# Designing a minibinder against a DUF4145 domain

The target was a DUF4145 domain-containing protein from a Candidatus Pacearchaeota archaeon.

Target sequence: MEDIIQEKISADHLLYVSLKYTKTGDVIINLILRWKSIINRCFDALLADAKKRKKIKEIPTIPKHRIEILKEMFKDNENVTKVIEVYEFFNKIQGLDKNVEHEYRKNLTLNVFYNGQWIAINMDKLKEYNALLESFISFVKQSF

Starting binder sequence: QSAAKLIVEIIESKIDAKEKKSPDERKEFIKAAIENLQEFRKDLKEPAKKPKNKITKKLYQEDLELYEKLYDKLVKKLEQ

Predicted structure:
């Protein structure tokens, strides 16, 4: 948990401070990659707890199998299901077609083509992702 | 890995890329970056915008050190 909290503090600085003063699509991508890392550490903690409680016999090393187990374990938890969907998007984002609008300007927007749709990642969308992540971290903290 | 170090590296990389393609675009990018760093300085003078906890103060100090060096480089590049 301590390393998750430290990484979240750094991500918050990127979101609330760094993006205000260095408005680039590259900073948005770096923030998303830090969030992906945080989510993955949370997944590791949930899987380790599930093994300790003998809900699973082993933790898969194949990423697809890890996600499948998490989806089944938390199928009735709407927040966790949403986080898994967002994580899958974040995991692919570097390879997707992208363009940037208003770089270094107010209303900076990173447009990303995902599953046949353009997704606009502006400040409001980033705050939406952050709120989801904070709720997920709180859930993980309470689970132990 | 420091967020401020990554941000400085990103900005320097973008300037290098524009230097090779378009002098006018490079100049406009440098001006925009200078304006944003001046806003950072202005915000640090306002008491309501100053960080209040120990961890946040440390992150702001790291930003200040790296951004001031970047600012000096950008001003010199604009004069060339």
């Amino acid at each position: 948990m301590e390393d998750i909290i430290q990484e979240k503090i750094s991500a918050d600085h990127l979101l609330y401070v760094s993006l205000k003063y260095t408005k680039t699509g590259d900073v948005i991508i770096n923030l998303i990659l830090r969030w992906k890392s945080i989510i993955n550490r949370c997944f590791d903690a949930l899987l380790a707890d599930a093994k300790k409680r003998k809900k699973i016999k082993e933790i898969p090393t194949i990423p697809k199998h890890r996600i499948e187990i998490l989806k089944e374990m938390f199928k009735d938890n709407e927040n966790v299901t949403k986080v898994i969907e967002v994580y899958e998007f974040f995991n692919k984002i570097q390879g997707l077609d992208k363009n940037v609008e208003h770089e270094y300007r107010k209303n900076l927007t990173l447009n990303v083509f995902y599953n046949g749709q353009w997704i606009a990642i502006n400040m409001d969308k980033l705050k939406e992702y952050n709120a989801l992540l904070e709720s997920f971290i709180s859930f993980v903290k309470q689970s132990f | 890995q420091s967020a401020a170090k990554l941000i400085v590296e990103i900005i320097e990389s973008k300037i290098d890329a524009k230097e090779k393609k378009s002098p006018d675009e490079r100049k406009e990018f440098i001006k925009a970056a200078i304006e944003n760093l001046q806003e950072f300085r202005k915000d640090l003078k306002e008491p309501a915008k100053k960080p209040k906890n120990k961890i946040t103060k440390k992150l702001y100090q790291e930003d200040l050190e790296l951004y001031e060096k970047l600012y000096d480089k950008l001003v010199k590049k604009l004069e060339q």

All structures and effects described here came from computation, not from experiment.

## The binder's loop and first helix

Round 1 tested P47L, in a binder loop where the proline had no lasting contact with the target. With this replacement, binding was predicted to stay about the same. Leucine found no partner either, probably leaving it little to contribute, and the starting design was retained.

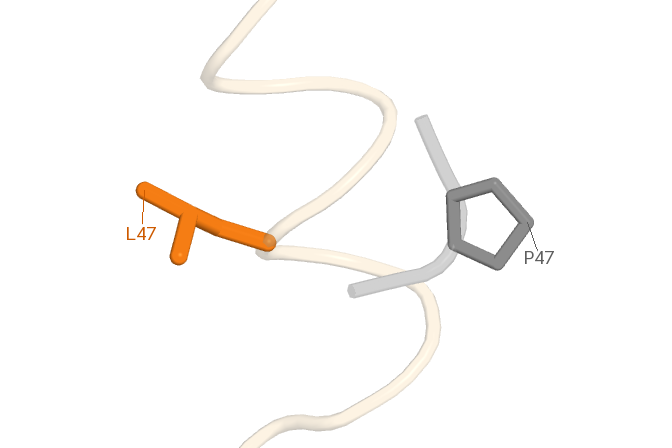
P47L with the old binder overlaid on the new pose, the old side chain gray and the new one orange; target residues, blue in other close-ups, are too distant to draw. The close-ups each come from a single predicted structure, whose polar contacts are dashed; the text counts only contacts that most of the models share.

Round 2 tested I10Q in helix 1, where the isoleucine lay against target D26. The prediction was strongly affinity-enhancing. Glutamine kept that contact and added a hydrogen bond to target N30, so an amide appeared to suit this polar patch better than a hydrocarbon. I10Q was carried forward.

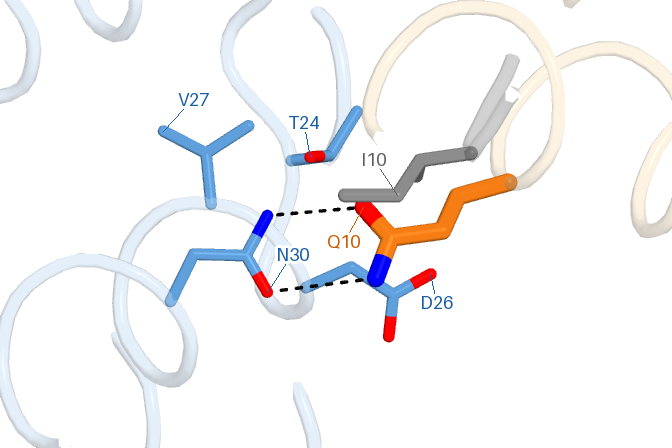
I10Q with target T24, D26, V27 and N30.

Round 3 tested I7W, also in helix 1, where the isoleucine nestled against target T22 and V27. For this variant, predicted affinity declined sharply. No reliable binding arrangement emerged, perhaps because the indole ring was too bulky for the space. The replacement was dropped.

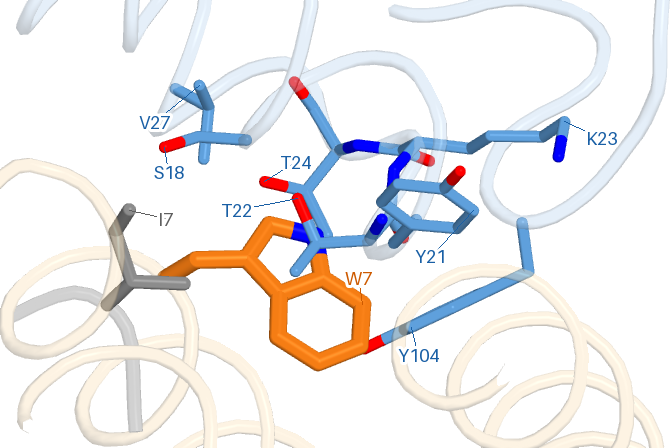
I7W overlaid on the earlier design's pose, with target residues including T22 and V27.

## Across the three-helix face

Round 4 tested N36E in helix 2. The asparagine touched target Y21 and hydrogen-bonded to target K23 and the backbone of target Y104. Introducing glutamate greatly lowered predicted binding. The binder settled in a different orientation, with E36 hydrogen-bonded to target Q6 and S10. A longer, charged side chain that donates no hydrogen bonds probably could not maintain the original network, so N36 stayed.

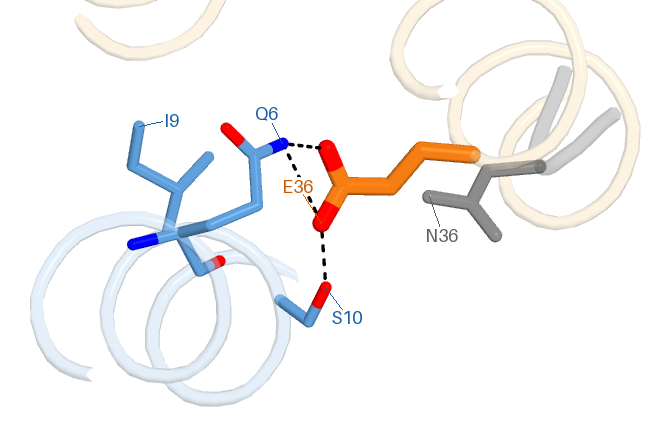
N36E with the old binder overlaid on the new pose, beside target Q6, I9 and S10.

Round 5 evaluated Y60N in helix 3, where the tyrosine rested on target H13 and V17. The computed verdict was strongly unfavorable. The complex could not be modelled with confidence, plausibly because a small amide could not cover the same surface as the ring. Y60 was kept.

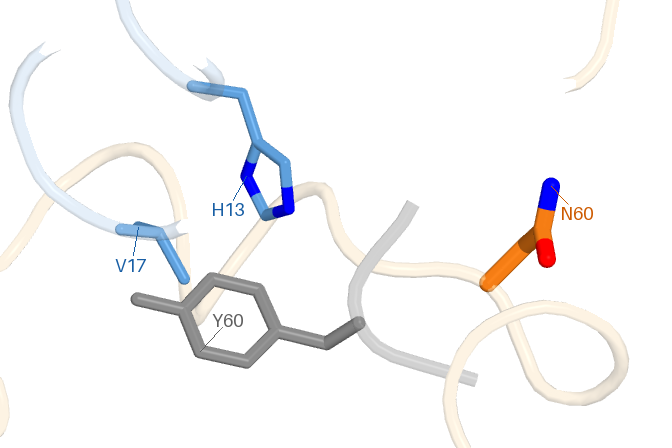
Y60N overlaid on the earlier design's pose, with target H13 and V17.

Round 6 tested Q10H, replacing the glutamine that touched target D26 and hydrogen-bonded to target N30. With histidine there, binding was expected to weaken greatly. Its placement on the target was uncertain, though a rigid ring may have been unable to reproduce the amide's geometry. Q10 remained.

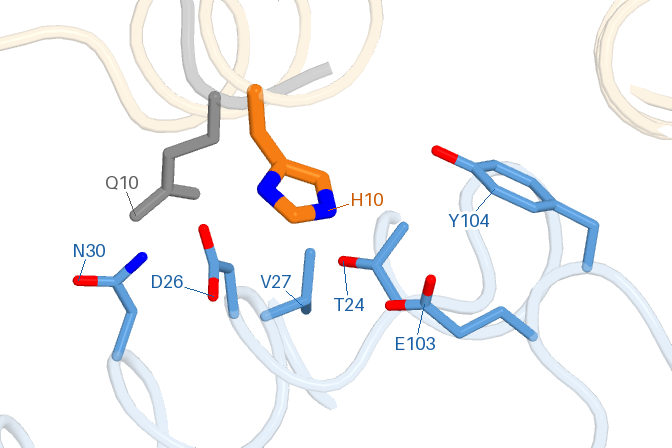
Q10H with target residues including D26, V27 and N30.

Round 7 tested I7V, removing one carbon from the side chain against target T22 and V27. The prediction was strongly affinity-reducing. Valine still touched both, but elsewhere binder A33, I55 and Y60 lost contact with target Y104, I9 and H13, respectively, while binder A3 gained a contact and E39 a salt bridge. Local contacts did not explain so large an effect, although isoleucine's exact shape may have helped seat the binder. I7 stayed.

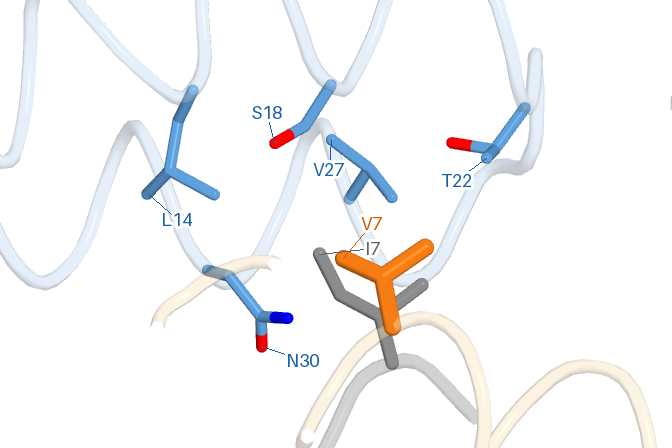
I7V with target residues including L14, T22 and V27.

Round 8 tested Y67K in helix 3, where the tyrosine leaned on target T22. For this variant, modelled affinity fell steeply. No dependable complex was obtained, and a flexible, charged chain was presumably a poor substitute for the ring's flat surface. Lysine was not adopted.

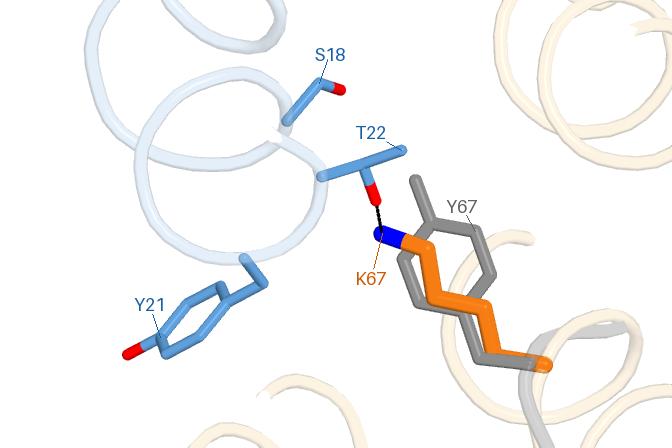
Y67K with target S18, Y21 and T22.

Round 9 tested Q10R, again at the glutamine beside target D26 and N30. Introducing arginine lowered predicted binding by a wide margin. It formed a salt bridge with target D26, but the hydrogen bond to target N30 disappeared. Glutamine, which was retained, had outperformed isoleucine, histidine and arginine, suggesting that a well-placed amide mattered more here than opposite charge.

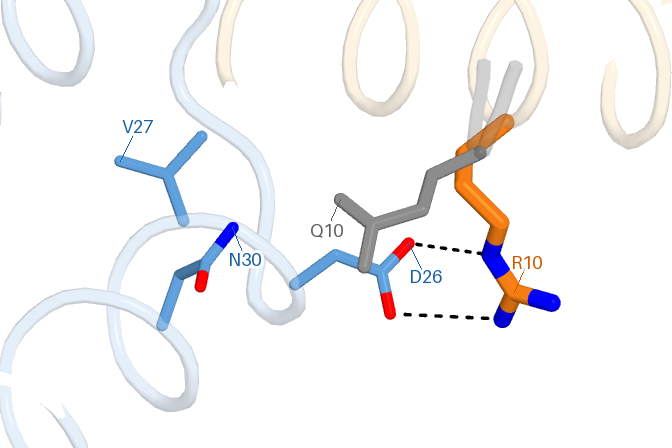
Q10R with target D26, V27 and N30.

Round 10 evaluated D63N in helix 3, where the aspartate touched and hydrogen-bonded to target H13. The predicted effect was highly unfavorable, and the binder had no well-defined position on the target. Since asparagine is nearly the same size, the carboxylate's charge or its strength as a hydrogen-bond acceptor was the likely requirement. D63 stayed.

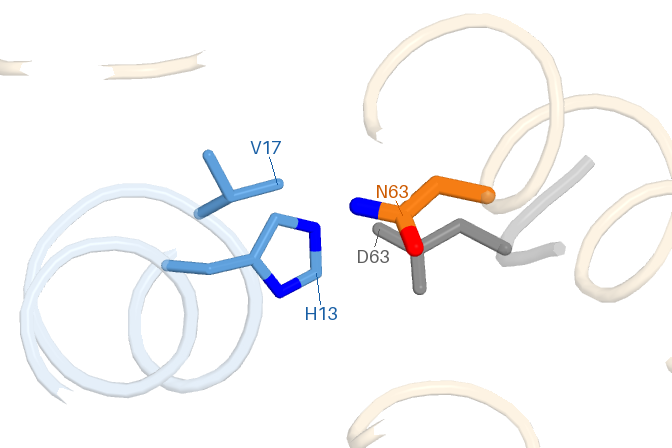
D63N with target H13 and V17.

Round 11 tested F40I in helix 2, where the phenylalanine lay against target Y21. With isoleucine in its place, binding was predicted to become much weaker. The model gave no trustworthy arrangement, hinting that hydrophobicity alone could not replace the ring's reach and shape. F40 was kept.

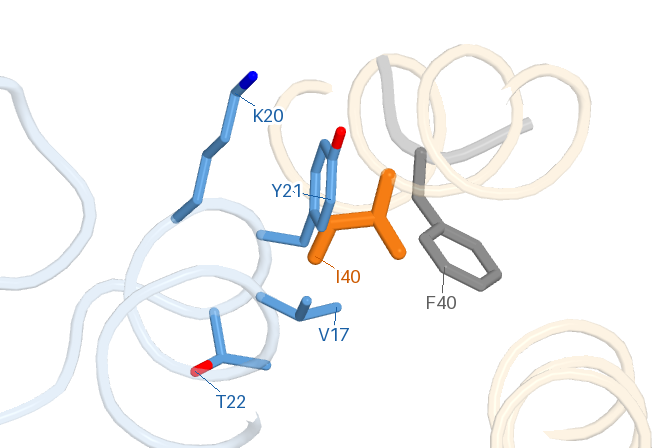
F40I overlaid on the earlier design's pose, with target V17, K20, Y21 and T22.

## Positions facing target L14 and Y104

Round 12 tested A3Q near the start of helix 1, where the alanine only grazed target L14. The prediction was affinity-enhancing. Glutamine lay against target S10 and L14 and hydrogen-bonded to both the target S10 backbone and target R34. Its length apparently reached polar partners that a methyl group could not, and A3Q joined I10Q in the best design so far.

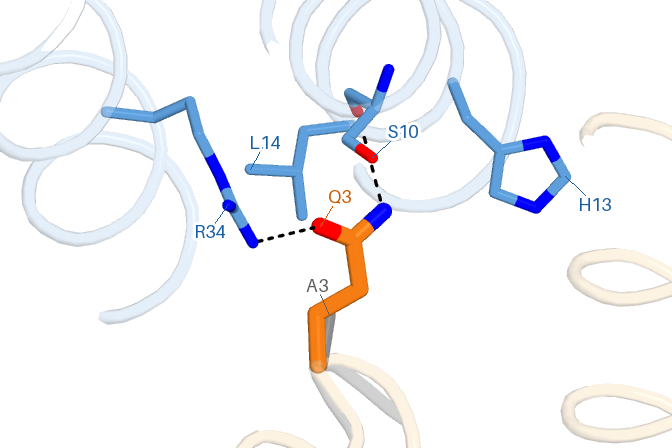
A3Q with target S10, H13, L14 and R34.

Round 13 tested F29D in helix 2, where the phenylalanine touched target Y104. For this variant, predicted affinity improved. Aspartate preserved that contact and formed a salt bridge with target R105. The backbone of binder E28 also gained a hydrogen bond to that arginine, while binder A32 met target Y104 and binder I11 met target T24. A small acidic residue seemed to let this target loop sit more snugly, and F29D was carried forward.

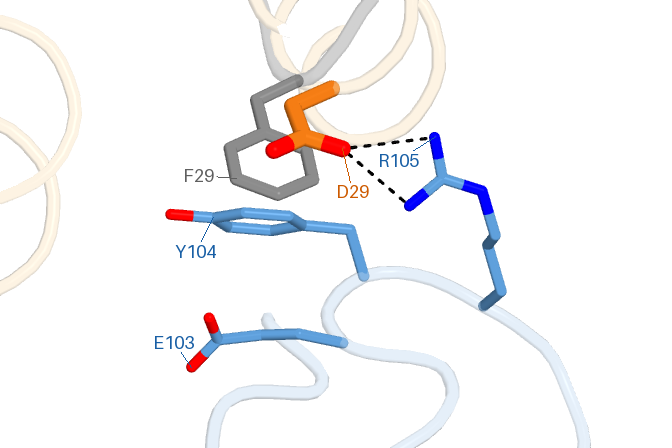
F29D with target E103, Y104 and R105.

## The rim and the patch around target T22

Round 14 tested Q38S in helix 2, where the glutamine had no persistent target partner. Introducing serine left predicted binding essentially intact. Serine had no partner either, which probably explained the tolerance, and the best design so far kept Q38.

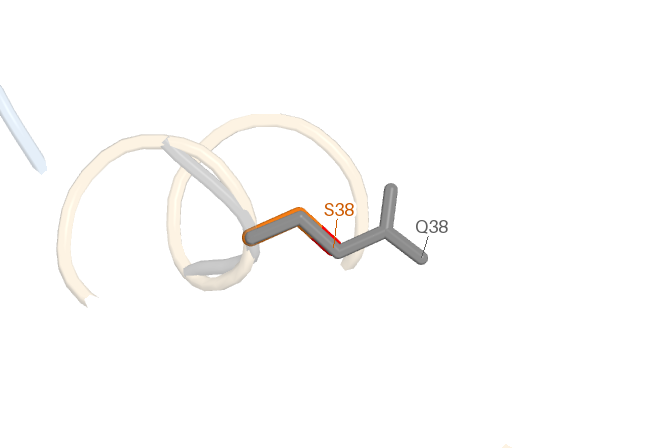
Q38S, with no target residue near enough to draw.

Round 15 evaluated E39I, at the neighboring glutamate that touched target Y21. The computed verdict was neutral. Isoleucine made the same contact, although binder N36 lost its hydrogen bond to target K23. The charge at position 39 seemed dispensable, but with no clear gain E39 remained.

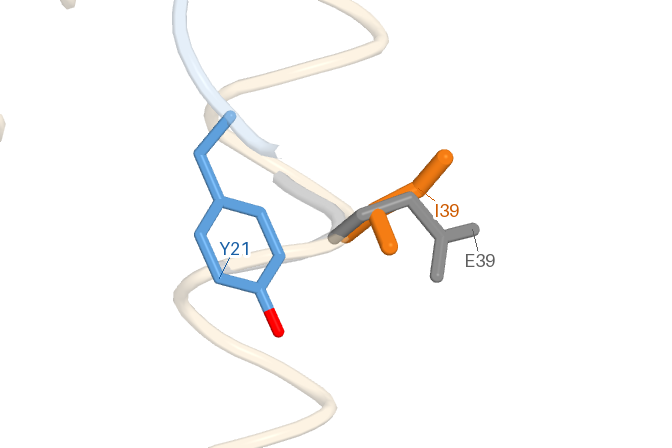
E39I with target Y21.

Round 16 tested Y67N, at the helix 3 tyrosine resting on target T22. With this replacement, binding was expected to weaken. Asparagine made no sustained contact with the target. Together with the larger loss for lysine, this suggested a need for the ring's broad surface, and Y67 stayed.

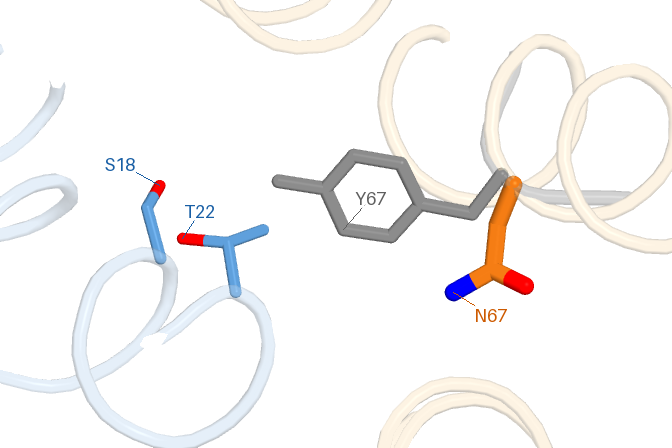
Y67N with target S18 and T22.

Round 17 tested G in place of I7, or I7G, removing the side chain that met target T22 and V27. The prediction was strongly affinity-reducing. Glycine scarcely reached target V27, and among other shifts binder Q3 lost its hydrogen bond to target R34. With larger and smaller residues both faring poorly, the site appeared closely matched to isoleucine, which was kept.

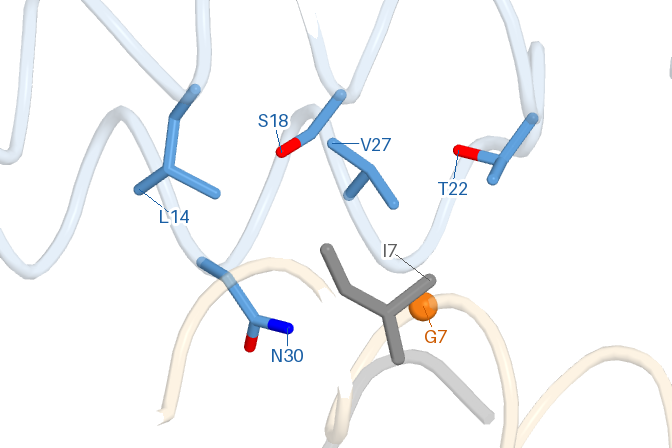
I7G with target residues including L14, T22 and V27.

Round 18 tested I55L in helix 3, where the isoleucine touched target Q6 and I9. For this variant, predicted affinity held about steady. Leucine kept both contacts, suggesting that the branching pattern mattered little here, and the replacement was not adopted.

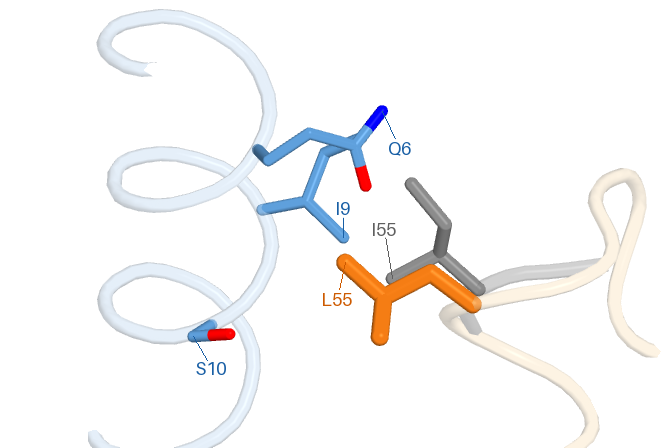
I55L with target Q6, I9 and S10.

## What the target asks of a binder

The best design overall combined A3Q, I10Q and F29D. Its interface was modelled with confidence, and its predicted binding was far better than that of the starting design.

Final binder sequence: QSQAKLIVEQIESKIDAKEKKSPDERKEDIKAAIENLQEFRKDLKEPAKKPKNKITKKLYQEDLELYEKLYDKLVKKLEQ

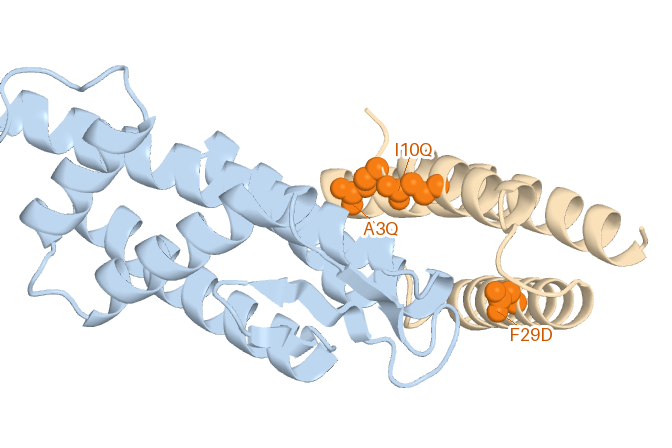
The final complex, with the target pale blue, the binder pale orange and the side chains that differ from the start as orange spheres.

The predictions favored specifically placed polar groups on the binder: Q3 toward target S10 and R34, Q10 toward target N30, and N36 toward target K23 and the Y104 backbone. They favored acidic residues at binder position 29, beside target R105, and position 63, beside target H13. Binder K14 and D43 also formed salt bridges, the first with target D26 and E103 and the second with target K20, but neither was varied.

For packing, the predictions favored isoleucine at binder position 7, against target T22 and V27, and aromatic rings at 40, 60 and 67, against target Y21, H13 and V17, and T22, respectively. Binder positions 38, 39, 47 and 55 each tolerated the one replacement tried.

The changes to avoid, by these predictions, were resizing I7, removing those three rings, neutralizing D63, and trading the amides of Q10 or N36 for charged groups or, at position 10, for histidine.